Q: Which surface of bacterial small ribosomal subunit protein bS18 does this nanobody cover?

Target: MARRRGKRRKVCYFTVNKIEKIDYKDVDLLKKFISERGKILPRRVTGTSAKYQRQLTKAIKRSRHVALLPYVKEQ

Starting nanobody: EVQLLESGGGLVQPGGSLRLSCAASGFISKYDQLSWVRQAPGKGPEWVSGITLRTGNTYYADSVKGRFTISRDNSKNTLYLQMNSLRAEDTAVYYCARNTGPFLFSLYYFDYRGQGTLVTVSS

Backbone model:
Amino acid sequence: MARRRGKRRKVCYFTVNKIEKIDYKDVDLLKKFISERGKILPRRVTGTSAKYQRQLTKAIKRSRHVALLPYVKEQ
Amino acid sequence: EVQLLESGGGLVQPGGSLRLSCAASGFISKYDQLSWVRQAPGKGPEWVSGITLRTGNTYYADSVKGRFTISRDNSKNTLYLQMNSLRAEDTAVYYCARNTGPFLFSLYYFDYRGQGTLVTVSS
Repeated sequence: MARRRGKRRKVCYFTVNKIEKIDYKDVDLLKKFISERGKILPRRVTGTSAKYQRQLTKAIKRSRHVALLPYVKEQ
Repeated sequence: EVQLLESGGGLVQPGGSLRLSCAASGFISKYDQLSWVRQAPGKGPEWVSGITLRTGNTYYADSVKGRFTISRDNSKNTLYLQMNSLRAEDTAVYYCARNTGPFLFSLYYFDYRGQGTLVTVSS
């Protein structure tokens, strides 16, 4: 079955899942917030609160610096 | 690989009830959400309900809130949807889906693995 699209209702993933600290080593979590091309998804798209967006961005950049996550793909 | 097998659909009169089941096998991350998604004939897919695997929180589309209840039996790795006060507009193929993305109430990043189960509500 192909992936399907519908209307969005935006709530902060970290608040709902009670994730208080975003660990740069938790690659399975961080990958959810990176596009197929490797860009960090902005809060207006995901509904992430400003507090968690700062932590998320910092964790992703740190994860890339230590080579746990790839950088943005070039075309 | 993850498999999701839906069952429990059928023909029911308006005001009736049905309970849908989804048997899940394979690896599902604690960071994922399991959801029920439906597709009525000639229409696009609609997210119906979801449950977060980390916290067990349940969520519902406004169109089904108060009538449908999502639940999960961890011992059987089974997701349920109890549908009460069914209406003609609930007629659709219902799919169990795994949401692997950051969008809790969206169809983006949904992974559909089953054939779905048909629910027909007609007088």

A: It covers a patch of helices and loops where hydrophobic Tyr13, Val16, Ile19, Leu29 and Phe33 lie among lysines and aspartates. Numbering is sequential along each chain, with no antibody scheme. All structures and binding effects here are computed predictions, not measurements.

Q: With that nanobody as the template, what does G101L/Y109W do in CDR3?

A: The rank is about the same. Leu101 only grazes target Lys32, as glycine does, and Trp109 loses a marginal contact with target Leu41. The template changes only when a variant ranks better.

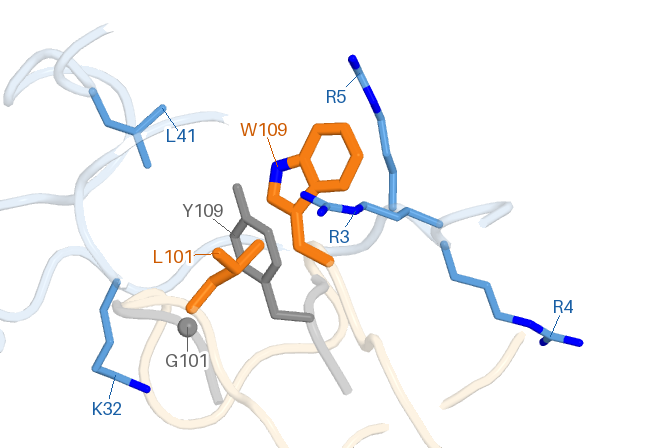
G101L/Y109W near target Lys32 and Leu41, with old side chains gray, new ones orange and target residues blue. In every panel, a dashed line is a polar contact in that particular model; some don't hold up in repeat predictions, and the text doesn't count them.

Q: And D32N/L104F/L107E/Y108E?

A: It ranks worse, with no reliable placement. The mutations remove Asp32's salt bridge to target Lys32 and enlarge Leu104, which rests against target Val11, Tyr13 and Val16. Either could matter, as could the added glutamates.

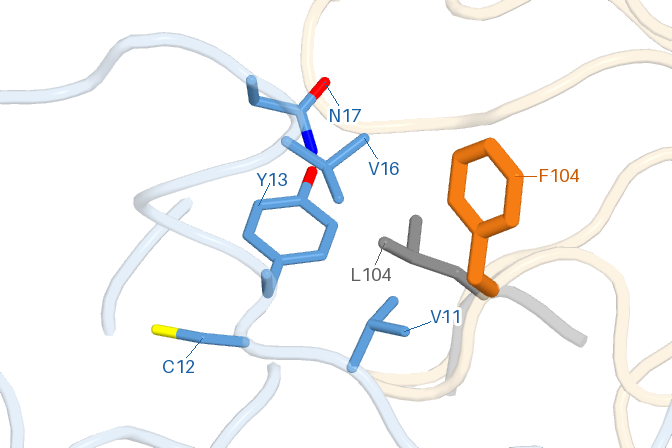
L104F beside target Val11, Tyr13 and Val16.

Q: What about T55I/S106N/L107I/Y108D?

A: Predicted affinity hardly moves. In CDR2, Ile55 meets target Asn17 and Lys18, as threonine does. Ile107 reaches target Arg4 and Asp108 pairs with target Arg8, without net benefit.

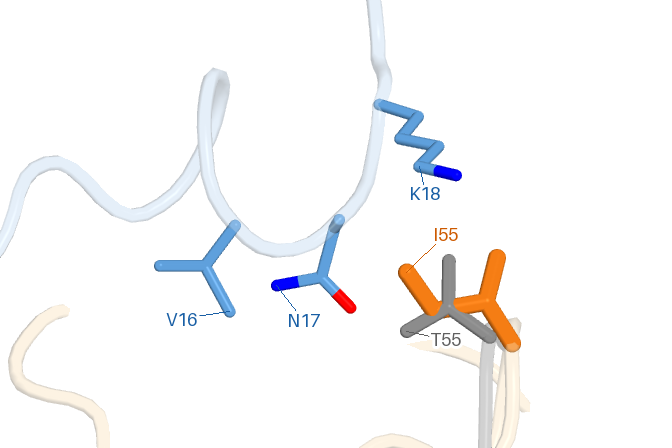
T55I beside target Asn17 and Lys18.

Q: How does N57S/L107E fare?

A: It ranks about level. Ser57 loses asparagine's hydrogen bond to the backbone of target Val16, while Glu107 gains a salt bridge to target Arg5. The effects may cancel, or both be small.

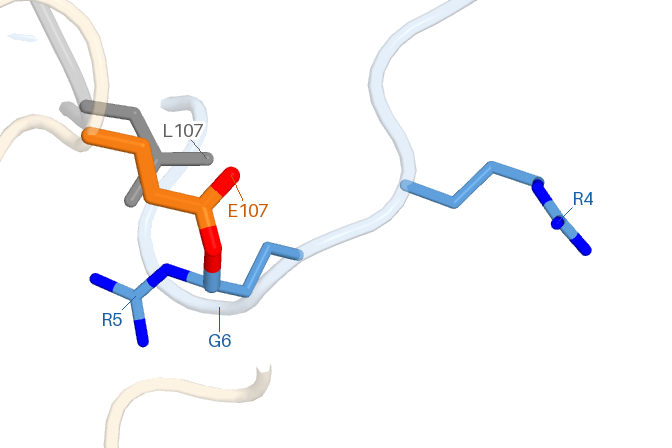
L107E near target Arg4 and Arg5.

Q: And Y31F/F103E?

A: Predicted affinity increases, and this becomes the template. In CDR1, Phe31 gives up tyrosine's hydrogen bond to target Asp26 but still lies against target Ile19, Asp26 and Leu29. In CDR3, Glu103 trades packing on target Val45 and Thr46 for a salt bridge with target Lys10. An acid plausibly suits this basic protein, though neither mutation is isolated.

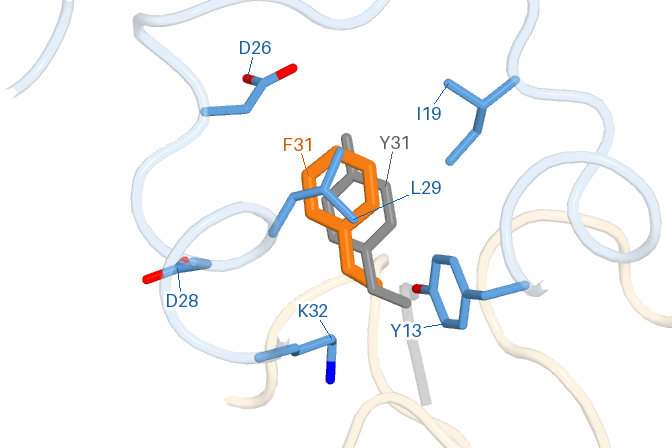
Y31F among target Ile19, Asp26 and Leu29.

Q: What does F31G/R54E/F105T/L107W do?

A: It ranks far worse, and its pose is uncertain. Glycine removes the Phe31 ring, while Glu54 reverses the charge of an arginine lying against target Asn17 and Ile19. These seem likelier causes than positions 105 and 107, which lack stable contacts in the template.

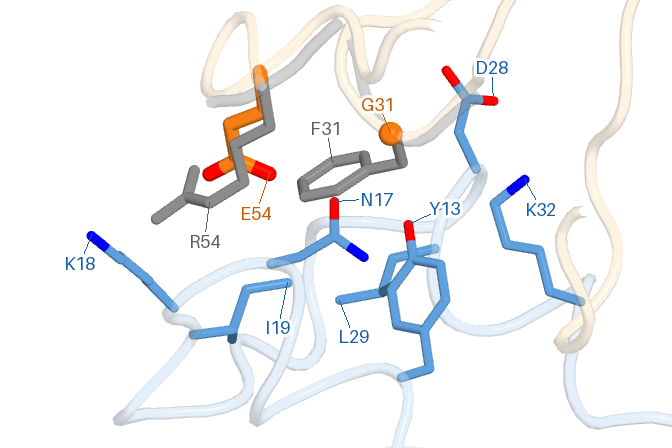
F31G/R54E laid onto the template's pose, near target Asn17, Ile19 and Leu29.

Q: And N99D/E103F/S106D/L107E?

A: The calculation shows no real preference. Phe103 exchanges the salt bridge for packing against target Lys10, Val45 and Thr46, and the new acids make little or no contact. The bridge thus appears replaceable in this combination.

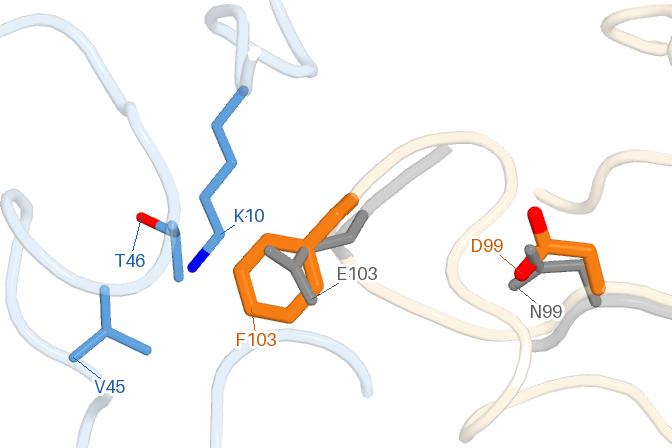
E103F/N99D with target Lys10, Val45 and Thr46.

Q: How about F31W/G101E?

A: It is disfavored by the calculation, which finds no dependable pose. Tryptophan may be too bulky for the Phe31 site, or the loop may not tolerate glutamate at Gly101, close to target Tyr13 and Lys32.

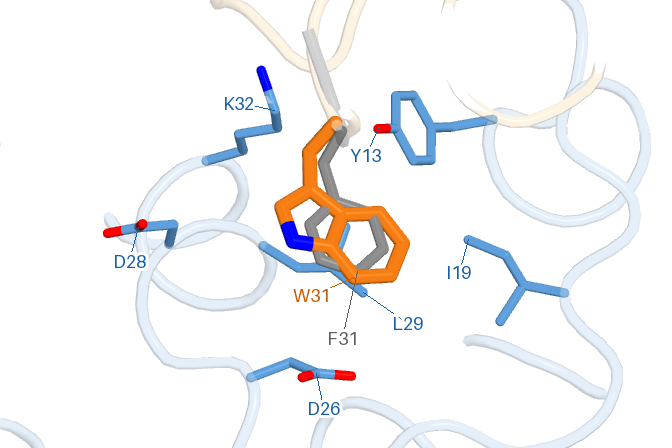
F31W among target Tyr13, Leu29 and Lys32.

Q: What happens with R54L/T55I?

A: The variant ranks better and becomes the template. Leu54 loses arginine's hydrogen bond to the backbone of target Asn17 but stays against that residue and target Ile19. Ile55 keeps threonine's partners, and Phe31 gains contact with target Asp28. Aliphatic side chains may fit this patch better, and removing a positive charge near target Lys18 may help.

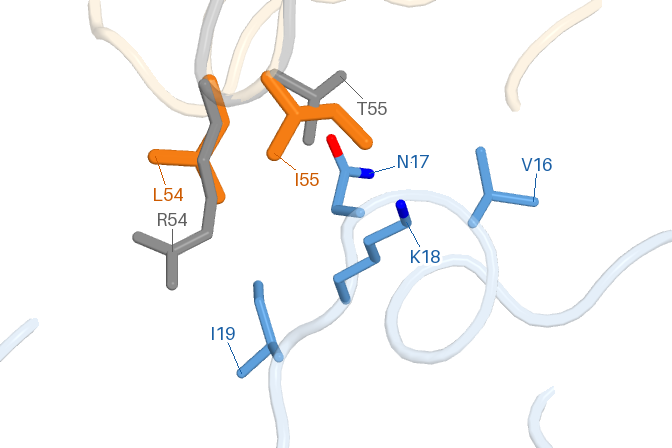
R54L/T55I beside target Asn17, Lys18 and Ile19.

Q: And F31Y/T100S/E103F/F110L?

A: Predicted affinity decreases. Ser100 preserves the backbone hydrogen bond to target Lys32, and position 110 stays off the interface. Tyr31 regains its bond to target Asp26, while Phe103 loses the bridge to target Lys10. Undoing the earlier pair is a likely cause.

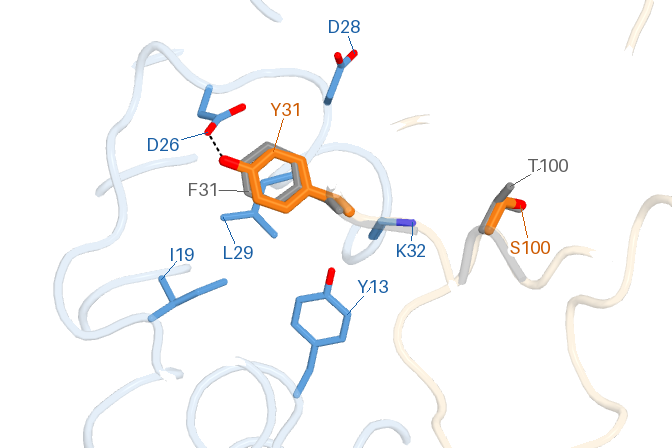
F31Y/T100S near target Asp26 and Lys32.

Q: What about I55L/Y59W?

A: The rank is essentially unchanged. Leu55 covers target Asn17 and Lys18 like isoleucine, suggesting that either serves. Trp59 meets target Val16 more fully than tyrosine, to no evident advantage.

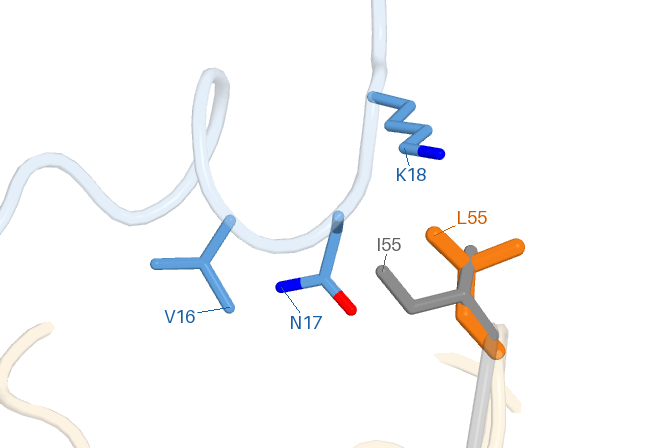
I55L beside target Asn17 and Lys18.

Q: And F31T/E103R?

A: It ranks lower. Thr31 keeps the backbone hydrogen bonds but loses the ring's packing on target Asp26 and Asp28. Arg103 bonds to the backbone of target Arg44 and Val45 instead of pairing with target Lys10, which apparently fails to offset the losses.

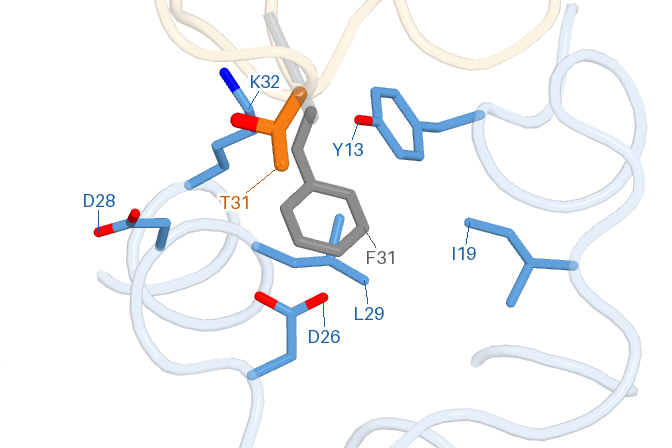
F31T among target Asp26, Asp28 and Leu29.

Q: How does F31Y/I55N compare?

A: The calculation disfavors it. Tyr31 hydrogen-bonds to target Asp26, and Asn55 to the backbone of target Val16 and Asn17. However, position 55 no longer rests on target Lys18, nor binder Ser29 on target Asp28. The new bonds may not repay the cost of taking polar groups out of water.

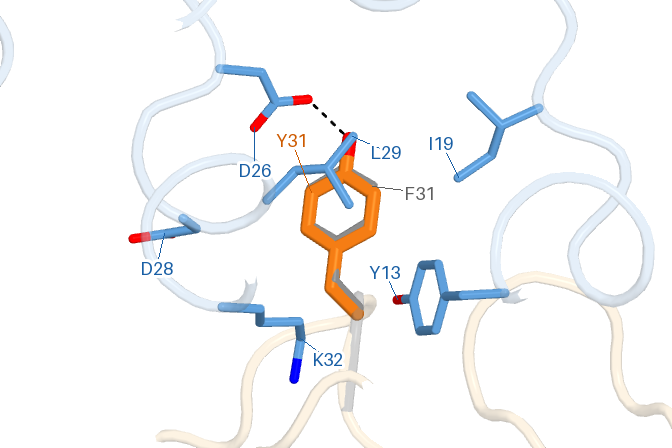
F31Y near target Asp26 and Asp28.

Q: And F27R/F31G/T52Q/Y59W?

A: Predicted affinity decreases sharply, leaving no trustworthy pose. Positions 27, 52 and 59 only brush the target in the template, so losing the Phe31 ring is the main suspect. That fits the other Gly31 variant, though neither isolates it.

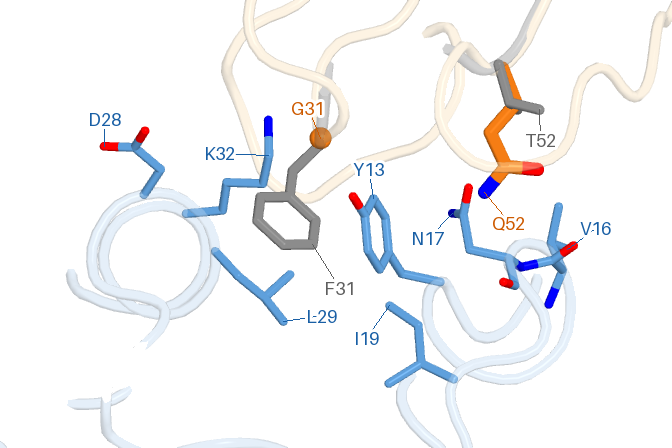
F31G/T52Q laid onto the template's pose, near target Asn17 and Leu29.

Q: What does D32Y/I55E do?

A: It ranks much lower and cannot be placed reliably. Tyrosine cannot reproduce Asp32's salt bridge to target Lys32, and Glu55 puts a charge where isoleucine lies against target Asn17 and Lys18. Either may be costly.

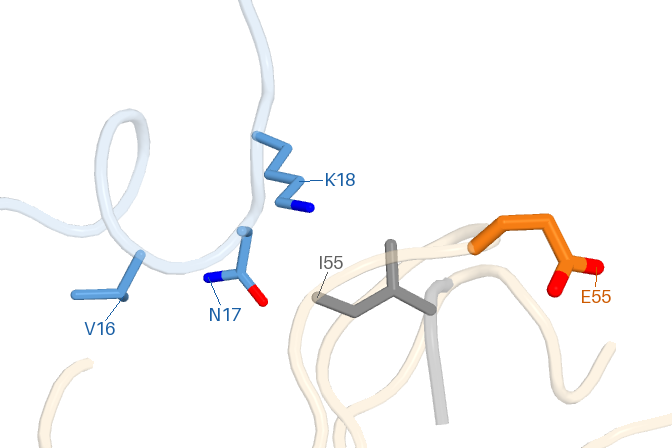
I55E beside target Asn17 and Lys18.

Q: And F31Y/L54Y/I55T/E103F?

A: This is strongly disfavored by the calculation. Tyr54 loses contact with target Asn17, Thr55 with target Lys18, and Phe103 with target Lys10. The losses probably add up, despite Tyr31 bonding to target Asp26.

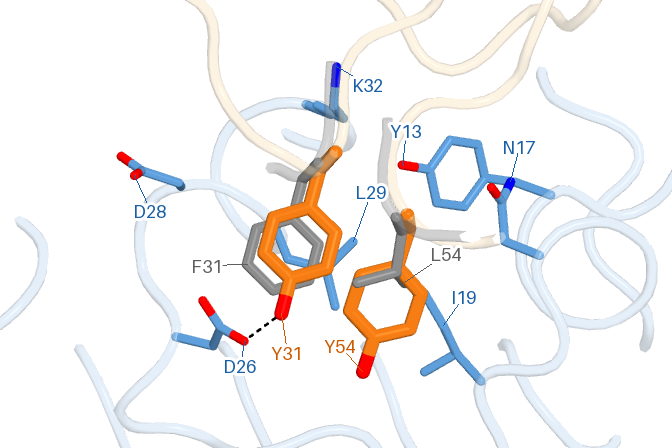
F31Y/L54Y near target Asn17, Ile19 and Asp26.

Q: How about G101W/P102D?

A: It ranks far worse, with no clear binding arrangement. The template's Pro102 nestles against target Lys32, Phe33 and Thr46. Aspartate replaces that rigid, nonpolar ring with a charge, and tryptophan next door may distort the loop.

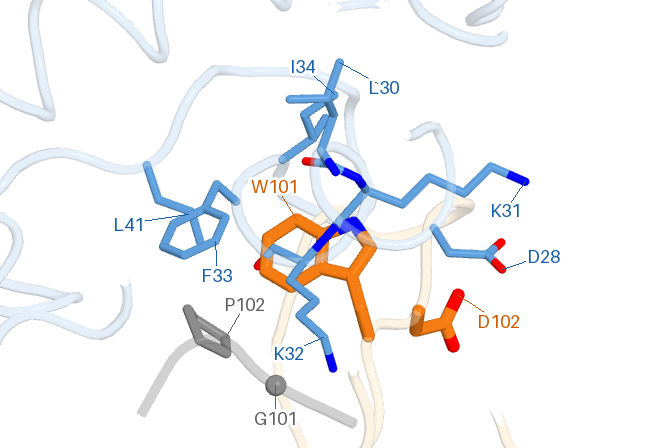
G101W/P102D laid onto the template's pose, near target Lys32 and Phe33.

Q: And T52L/N57D/N99G/Y108D?

A: It is favored by the calculation and becomes the template. Where Thr52 only skims target Asn17, Leu52 sits against target Val16, a plausible hydrophobic gain. Asp57 and Gly99 make faint contact and Asp108 nothing lasting, although their effects, including added negative charge, cannot be separated from leucine's.

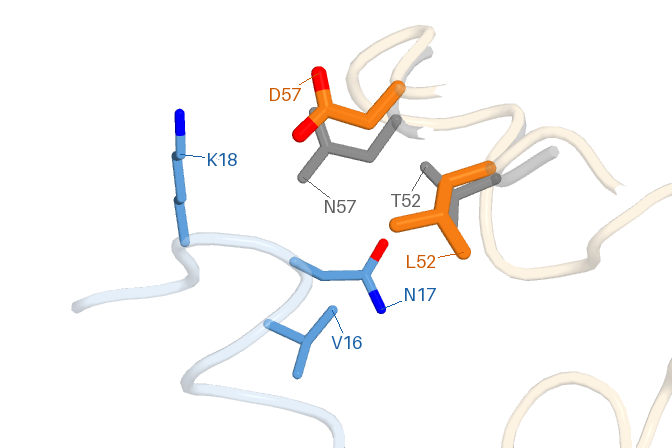
T52L/N57D beside target Val16, Asn17 and Lys18.

Q: Which design ranks best overall?

A: This last template, carrying Y31F/T52L/R54L/T55I/N57D/N99G/F103E/Y108D. It ranks far better than the start, with moderate confidence in its predicted interface.

Final nanobody: EVQLLESGGGLVQPGGSLRLSCAASGFISKFDQLSWVRQAPGKGPEWVSGILLLIGDTYYADSVKGRFTISRDNSKNTLYLQMNSLRAEDTAVYYCARGTGPELFSLDYFDYRGQGTLVTVSS

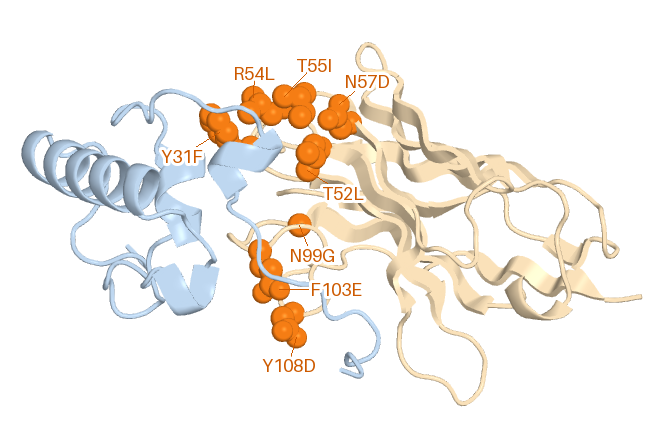
The final complex, with the target pale blue, the binder pale orange and side chains that differ from the start as orange spheres.

Q: What does this target want from a binder?

A: In CDR1, the predictions favor Phe31 against target Asp26, Asp28 and Leu29, its backbone bonded to target Tyr13 and Lys32, with Asp32 pairing with that lysine. In CDR2, they favor aliphatic side chains at 52, 54 and 55, covering target Val16 through Ile19. In CDR3, they favor keeping Thr100's backbone bond to target Lys32, Pro102 on target Phe33 and Leu104 on target Tyr13 and Val16, with Glu103 facing target Lys10 as a softer preference.

Variants rank lower when they shrink or enlarge Phe31, replace Asp32 or Pro102, or make Ile55 polar, though always alongside other mutations. Extra hydrogen bonds or peripheral salt bridges do not reliably increase predicted affinity.